Mutations in a nanobody designed against a DUF6869 domain-containing protein

Target, a DUF6869 domain-containing protein from Alphaproteobacteria: MTEEDIHQLAQDYMGYFTRGADAQQAQFRAVETLWRLCRDDAALGFKVIWEAVNLVEADNMKALAFLGTGPLEDLINFHGGEMLGRLIEAARENANFCVALSCVWRNAVSEQAWGTLDGALPEIRASHGRVQAL

Starting nanobody, numbered sequentially along the chain: QVQLQESGGGLVQPGGSLRLSCAASGSISDMIAIGWYRQDPGKGRELVALIISRRLIDYAGSVKGRFTISRDNAKNTVYLEMSSLKPEDTAVYYCNALRREGRGYLKDFWGQGTQVTVSS

This is the structural model for those sequences.
């Protein structure tokens, strides 16, 4: 998979938010492809997600939630605690990534994974000065 | 299909308060985003407040500190408490929800809107 292929997949995954409803079919196919990447090649799945968070404006919280409730949950569930450490470091480096990771649902991951996220993310969100938690 | 019904709009003096409600015909607990947009005549809809992924809140800068979004999952209802209202807050307020359908389809739901008018 080339760098251009990674960029195209990220664009297609986010297409509803960047190009509108007409992009929904390409987006649907991208969801399936990214799910397989997250299962089978965690490093490549992460690269696509990283590209995707950088495609949207900081104020497009819906798009970030779409990443959090999908491929970020998949990476956590397929690869466990080693992947969590990498995701948390990515959240320190990038405010949009931090928001997307904060959108992971408690019920969608293990209790241990949730505990790690909930323990780390509040301080990271505060360091970026972004959003309030409920 | 989820239907959204707004209520609570009206005419109010500057400095006044209103509470908007948005009742959904189905569960709101699984929406990836739900909240409020507003629209002035001749302009596009702008964000007011969103609850994102059940736990994050995003407010437009112009309403921070004056408006509060909340939800009641048991009643499938989202609220917007508006205080210190200004003439600039005059708009039609729309409830909006975004749901992931199946693995990857996204579906936006919009209410019909409720008019808020702030004038003396």
């Amino acid at each position: 998979m080339t760098e251009e292929d990674i960029h195209q997949l990220a664009q297609d995954y986010m297409g509803y938010f960047t190009r509108g409803a007409d992009a929904q079919q390409a987006q649907f196919r991208a969801v399936e492809t990214l799910w397989r990447l997250c299962r089978d090649d965690a490093a490549l799945g992460f690269k696509v997600i990283w590209e995707a968070v950088n495609l949207v404006e900081a104020d497009n919280m819906k798009a970030l939630a779409f990443l959090g409730t999908g491929p970020l949950e998949d990476l956590i569930n397929f690869h466990g605690g080693e992947m969590l450490g990498r995701l948390i470091e990515a959240a320190r480096e990038n405010a949009n990534f931090c928001v997307a990771l904060s959108c992971v649902w408690r019920n969608a991951v293990s209790e241990q994974a949730w505990g790690t996220l909930d323990g780390a993310l509040p301080e990271i969100r505060a360091s970026h000065g972004r959003v309030q938690a409920l | 299909q989820v239907q959204l019904q707004e209520s609570g709009g009206g005419l109010v003096q500057p400095g006044g308060s209103l509470r908007l409600s948005c009742a959904a015909s189905g569960s709101i607990s699984d929406m990836i985003a739900i909240g409020w947009y507003r629209q002035d005549p001749g302009k596009g809809r702008e964000l007011v407040a969103l609850i994102i992924s059940r736990r994050l809140i995003d407010y437009a800068g112009s309403v921070k500190g004056r408006f509060t979004i909340s939800r009641d999952n048991a009643k499938n209802t989202v609220y917007l408490e508006m205080s210190s209202l200004k003439p600039e807050d005059t708009a039609v307020y729309y409830c909006n929800a975004l749901r992931r359908e199946g693995r990857g389809y996204l579906k936006d739901f919009w209410g019909q809107g409720t008019q808020v008018t702030v004038s003396s």

Every structure and outcome below reflects a computed prediction of the interface, not a laboratory measurement.

Leu98Tyr replaces a CDR3 leucine that rests against the target's Phe17 and Lys62. This variant is predicted to stick to the target far worse than the starting design, which is retained. Tyr98 keeps Lys62 but loses Phe17, and the binder's hydrogen bonds to the target's Tyr13 and Trp105 disappear. The site probably lacks room for the larger ring.

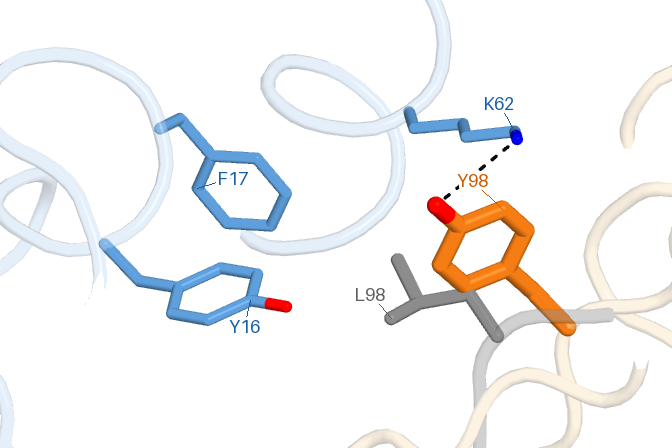
Leu98Tyr, with the old side chain in gray, the new one in orange and the target's Tyr16, Phe17 and Lys62 in blue. The close-ups each come from a single predicted structure, whose polar contacts are dashed; some don't hold up in repeat predictions, and the text doesn't count them.

Arg100Phe changes a CDR3 arginine that lies against the target's Phe66 and hydrogen-bonds to its backbone and to Tyr13. Predicted binding falls relative to the starting design, and the mutation is dropped. Phe100 still contacts Phe66, but its ring cannot make the hydrogen bonds, suggesting that nonpolar contact alone is insufficient here.

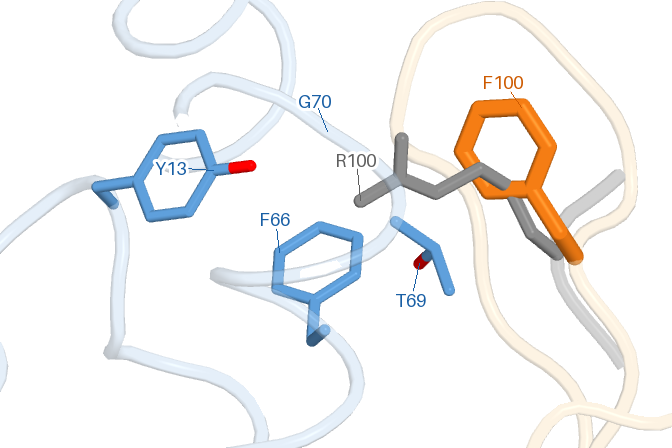
Arg100Phe beside the target's Tyr13, Phe66, Thr69 and Gly70.

Ser53Pro alters a CDR2 serine that touches the target's Cys103 and hydrogen-bonds to its backbone and to Trp105. The variant is predicted to be a better binder and becomes the best design so far. Pro53 gives up those bonds and nestles against both residues, while the binder's Ile32 and Ile52 reach the target's Ala65. Proline may supply a better nonpolar fit while stiffening the loop.

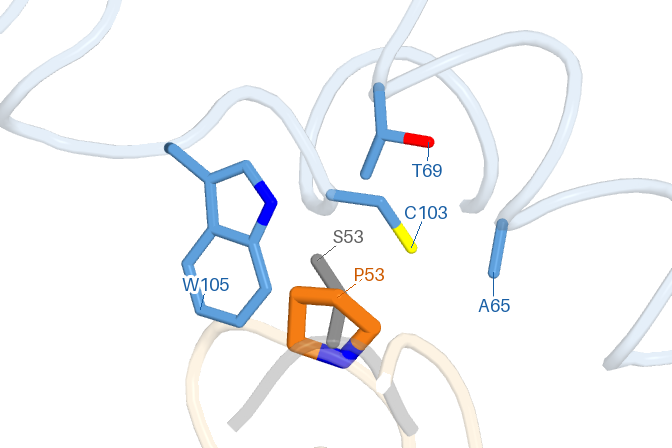
Ser53Pro with the target's Ala65, Thr69, Cys103 and Trp105.

Ala33Pro/Arg103Ser is made on the Pro53 design. Ala33 in CDR1 touches the target's Lys62, while Arg103 in CDR3 contacts the target's Val31 and Trp35 and forms a salt bridge with Glu32. The model suggests that the pair severely hinders recognition, and neither mutation is kept. The binder cannot be placed reliably, so its new contacts are unknown. A distorted CDR1 backbone or the missing salt bridge could each be responsible.

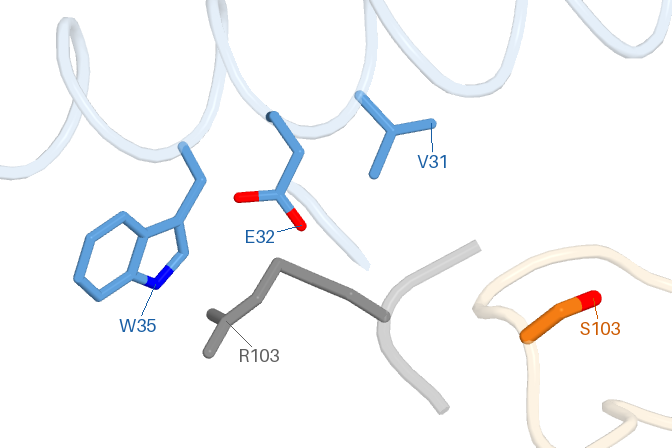
Arg103Ser near the target's Val31, Glu32 and Trp35, with the variant superimposed on the earlier design's pose.

Arg54Met/Asp108Trp replaces two charged residues. Arg54 in CDR2 contacts the target's Ser102, bonds to its backbone and pairs with Asp118, although it lies near the like-charged Arg125. Asp108 in CDR3 hydrogen-bonds to the target's Tyr16 and forms a salt bridge with Lys62. The complex is predicted to form far less readily, and the Pro53 design stands. No dependable binding geometry emerges. Lost charge pairing or the bulk of tryptophan may be the cause, but the mutations cannot be judged separately.

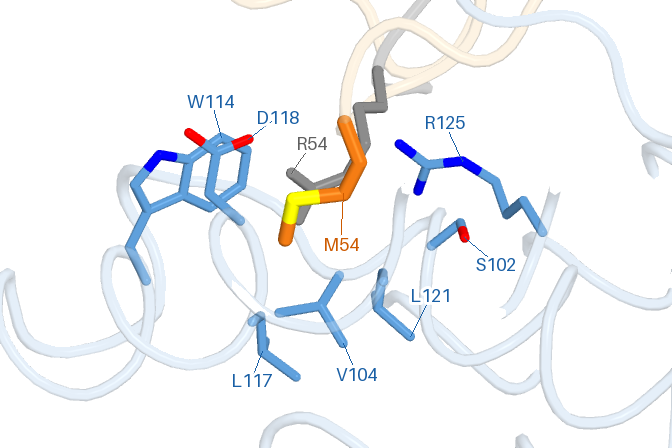
Arg54Met among target residues including Ser102, Trp114, Asp118 and Arg125.

Arg54Gly removes that same arginine side chain from beside the target's Ser102, Asp118 and Arg125. The variant is expected to stick less well than the best design so far and is set aside. Gly54 only grazes the target's Trp105, and the binder's Pro53 leaves the target's Cys103. Glycine probably loosens the loop while offering little in place of the lost contacts.

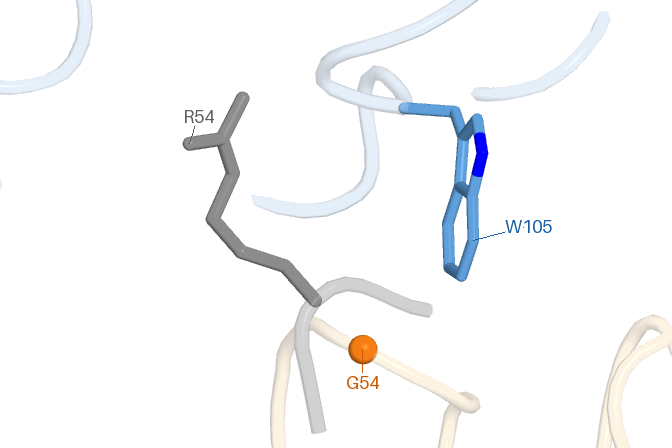
Arg54Gly beside the target's Trp105, with the earlier binder superimposed on the new pose.

Asp58Tyr changes a CDR2 aspartate that sits against the target's Met61. Computed binding is down, so the Pro53 design remains. Tyr58 contacts the target's Asp59 as well as Met61, but CDR1 loses contact with the target's Lys62, Phe66 and Thr69. In this background, those losses may outweigh the local gain.

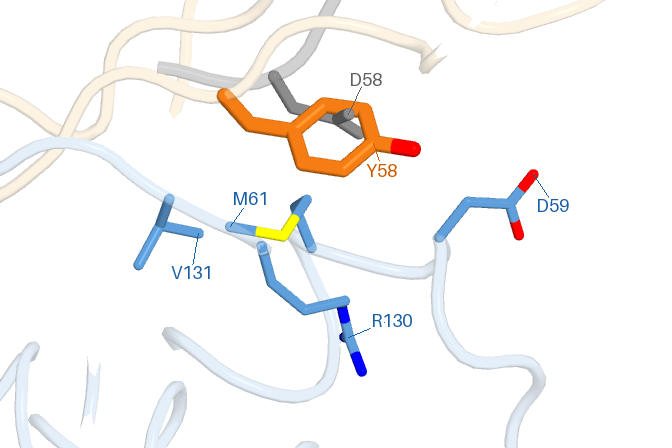
Asp58Tyr with the target's Asp59, Met61, Arg130 and Val131.

Leu106Tyr replaces a CDR3 leucine that lies among the target's Tyr16, Phe17 and Phe66 and bonds through its backbone to Gln24. The variant is predicted to be a much poorer binder than the best design so far and is discarded. Tyr106 gains a hydrogen bond to the target's Gln27 but loses Phe17 and Gln24. As at binder position 98, leucine seems to fit beside Phe17 better than a long, polar-tipped ring.

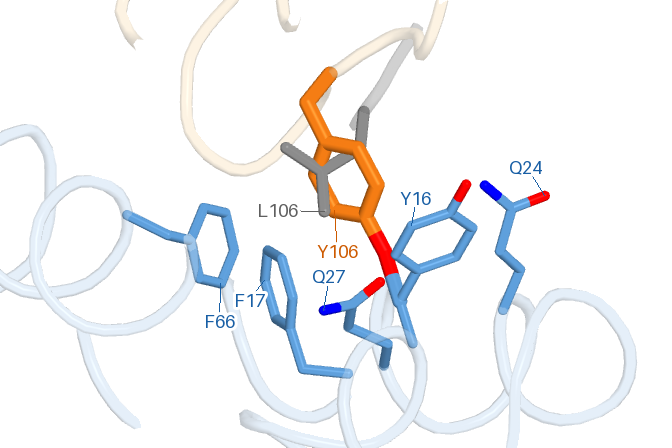
Leu106Tyr amid the target's Tyr16, Phe17, Gln24, Gln27 and Phe66.

Leu50Tyr enlarges a CDR2 residue that touches the target's Lys62. The model suggests that this greatly hinders recognition, and the Pro53 design is retained. Tyr50 meets the target's Met61 instead, and the binder shifts, moving its Ile32 from the target's Ala65 and Phe66 to Cys103 and Trp105. The ring is probably too bulky for the original arrangement.

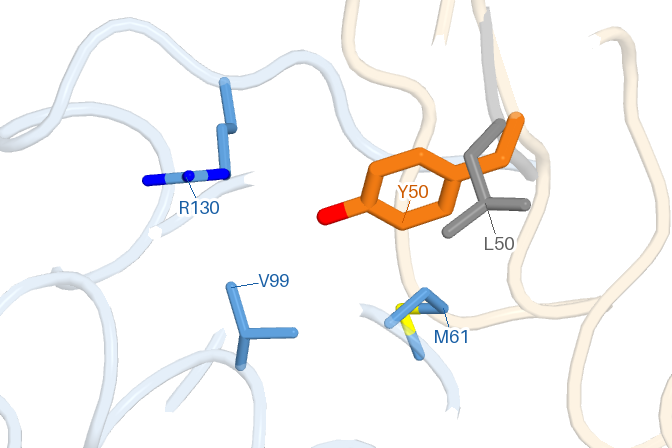
Leu50Tyr near the target's Met61, Val99 and Arg130, with the earlier binder superimposed on the new pose.

Arg54Asn puts a short amide in place of the arginine that engages the target's Ser102 and Asp118 near Arg125. The complex is predicted to form more readily, making Ser53Pro/Arg54Asn the best design so far. Asn54 hydrogen-bonds to the target's backbone at Ser102 and Val104 and rests against Trp114. Glycine also removed the charge near Arg125 yet fared worse, so the benefit likely depends on these new contacts, which appear to compensate for the salt bridge.

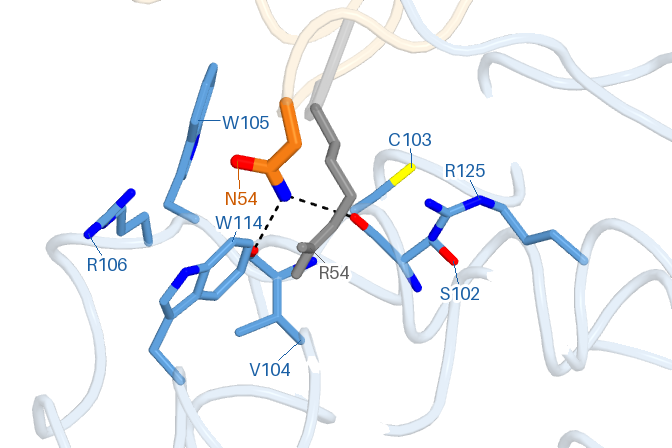
Arg54Asn among target residues including Ser102, Val104, Arg106 and Trp114.

Asn96Trp replaces a CDR3 asparagine that hydrogen-bonds to the target's Lys62. The variant is predicted to stick far worse than the best design so far and is not kept. Trp96 loses that bond and contacts the target's Met61, while the binder repositions and its framework Tyr37 leaves Lys62. The large indole probably crowds the space around the lysine.

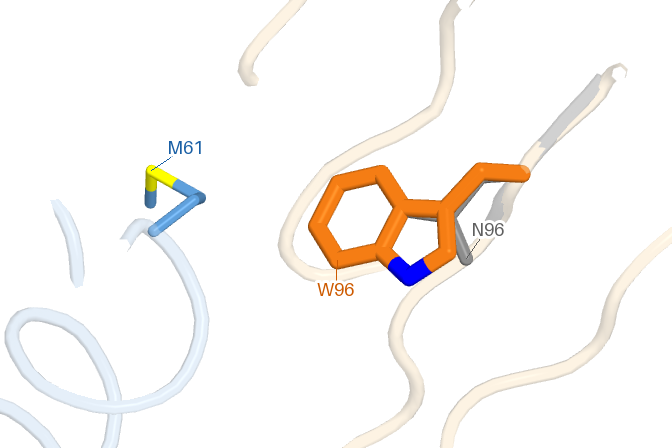
Asn96Trp beside the target's Met61, with the earlier binder superimposed on the new pose.

Arg55Gly/Asp58Tyr combines two CDR2 mutations. Arg55 lies against the target's Leu134, with a hydrogen bond between their backbones, and Asp58 touches the target's Met61. Predicted binding rises, and both mutations join the best design so far. Gly55 preserves the backbone bond, and Tyr58 adds contact with the target's Asp59, this time without the CDR1 losses. Asp58Tyr alone was unfavorable before Asn54 was present, and Arg55Gly is not tested alone, so the gain cannot be assigned to either.

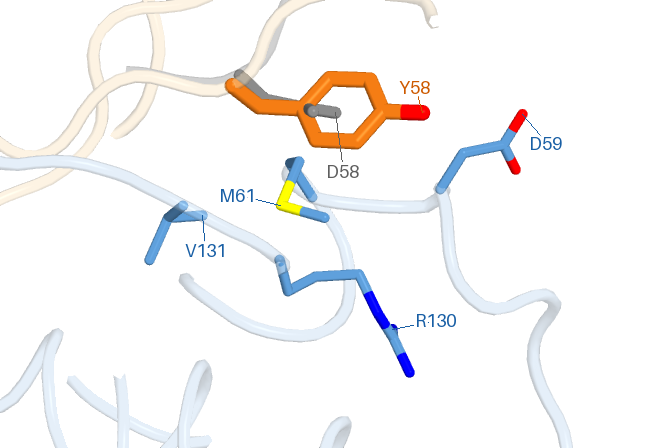
Asp58Tyr in the paired variant, with the target's Asp59, Met61, Arg130 and Val131.

Tyr105Arg changes a CDR3 tyrosine that leans on the target's Gln24 and Phe28. Predicted binding is on par with the best design so far, which stays unchanged. Arg105 merely brushes Phe28, suggesting that the tyrosine's contacts contribute little.

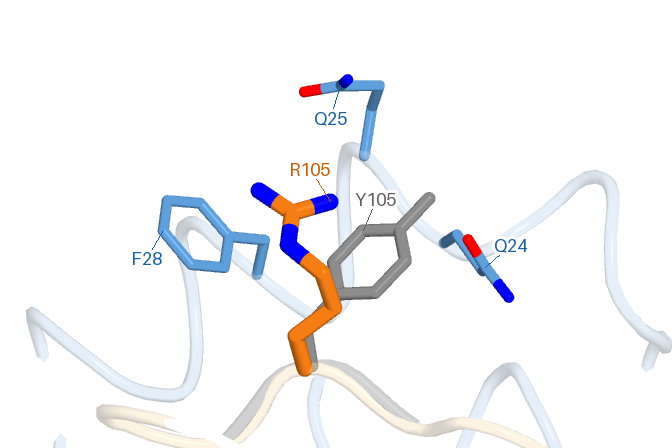
Tyr105Arg beside the target's Gln24, Gln25 and Phe28.

Gly104Met adds a side chain where CDR3 only skims the target's Gln27, Val31 and Phe66. The model suggests that recognition is essentially unaffected, and glycine is retained. Met104 settles against the target's Phe28 and Val31, but the binder's Tyr105 and Leu106 lose their hold on the target's Gln24. These changes may cancel out.

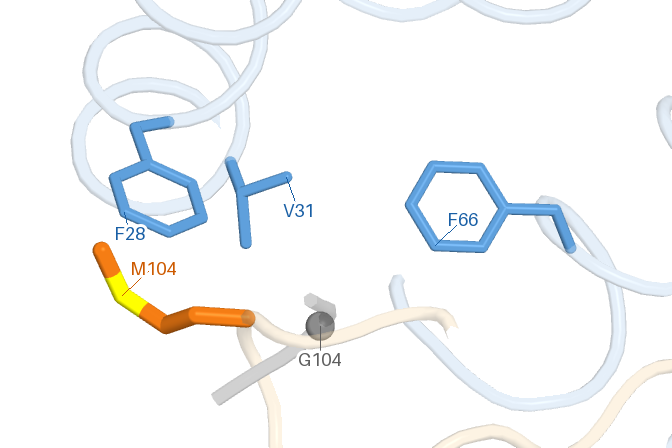
Gly104Met with the target's Phe28, Val31 and Phe66.

Tyr105Phe removes the hydroxyl from the CDR3 ring that contacts the target's Gln24 and Phe28. The complex is expected to form about as readily, and the mutation is not adopted. Phe105 keeps only the Gln24 contact. Together with the arginine result, this points to a tolerant position.

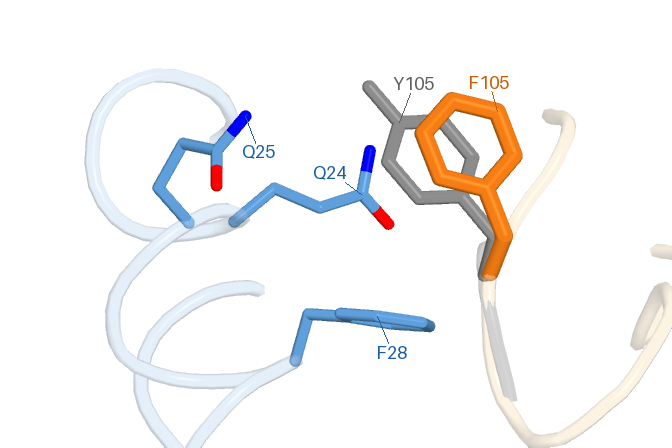
Tyr105Phe beside the target's Gln24, Gln25 and Phe28.

Ile52Leu moves the branch point of a CDR2 side chain that touches the target's Met61 and Cys103. The variant is predicted to stick about as well as the best design so far, and isoleucine stays. Leu52 reaches the same residues, presumably because it is similar in size and equally nonpolar.

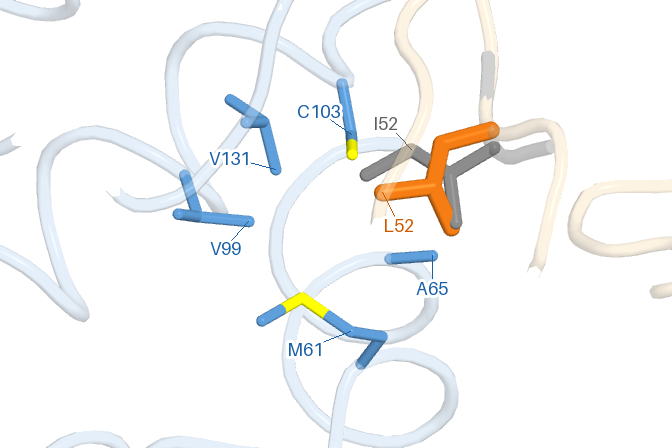
Ile52Leu among the target's Met61, Ala65, Val99, Cys103 and Val131.

The best design overall carries Ser53Pro/Arg54Asn/Arg55Gly/Asp58Tyr, all in CDR2. Its interface is modelled with confidence, and it is predicted to bind far better than the starting nanobody.

Final sequence: QVQLQESGGGLVQPGGSLRLSCAASGSISDMIAIGWYRQDPGKGRELVALIIPNGLIYYAGSVKGRFTISRDNAKNTVYLEMSSLKPEDTAVYYCNALRREGRGYLKDFWGQGTQVTVSS

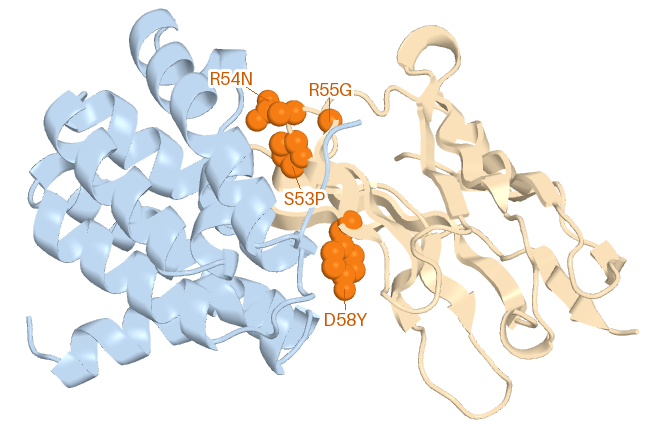
The whole final complex, with the target in pale blue, the binder in pale orange and side chains that differ from the start as orange spheres.

The predictions favor a CDR2 with proline at 53 against the target's Cys103 and Trp105, and a small neutral amide at 54 that bonds to the target's backbone. Gly55 and Tyr58 are favored together in that setting, and either isoleucine or leucine serves at 52. The backbones of binder residues 55 and 57 pair with the target's Leu134 and Gln132, while Ile32 in CDR1 covers the target's Ala65, Phe66 and Thr69.

In CDR3, the predictions favor leucines at 98 and 106 beside the target's Phe17, and a hydrogen-bonding arginine at 100. The binder's Asn96 and Asp108 provide polar partners for the target's Lys62. Binder positions 104 and 105 accept the tested changes without benefit. The changes to avoid are aromatic rings at 50, 96, 98, 100 and 106, glycine at 54, and the pairs Ala33Pro/Arg103Ser and Arg54Met/Asp108Trp.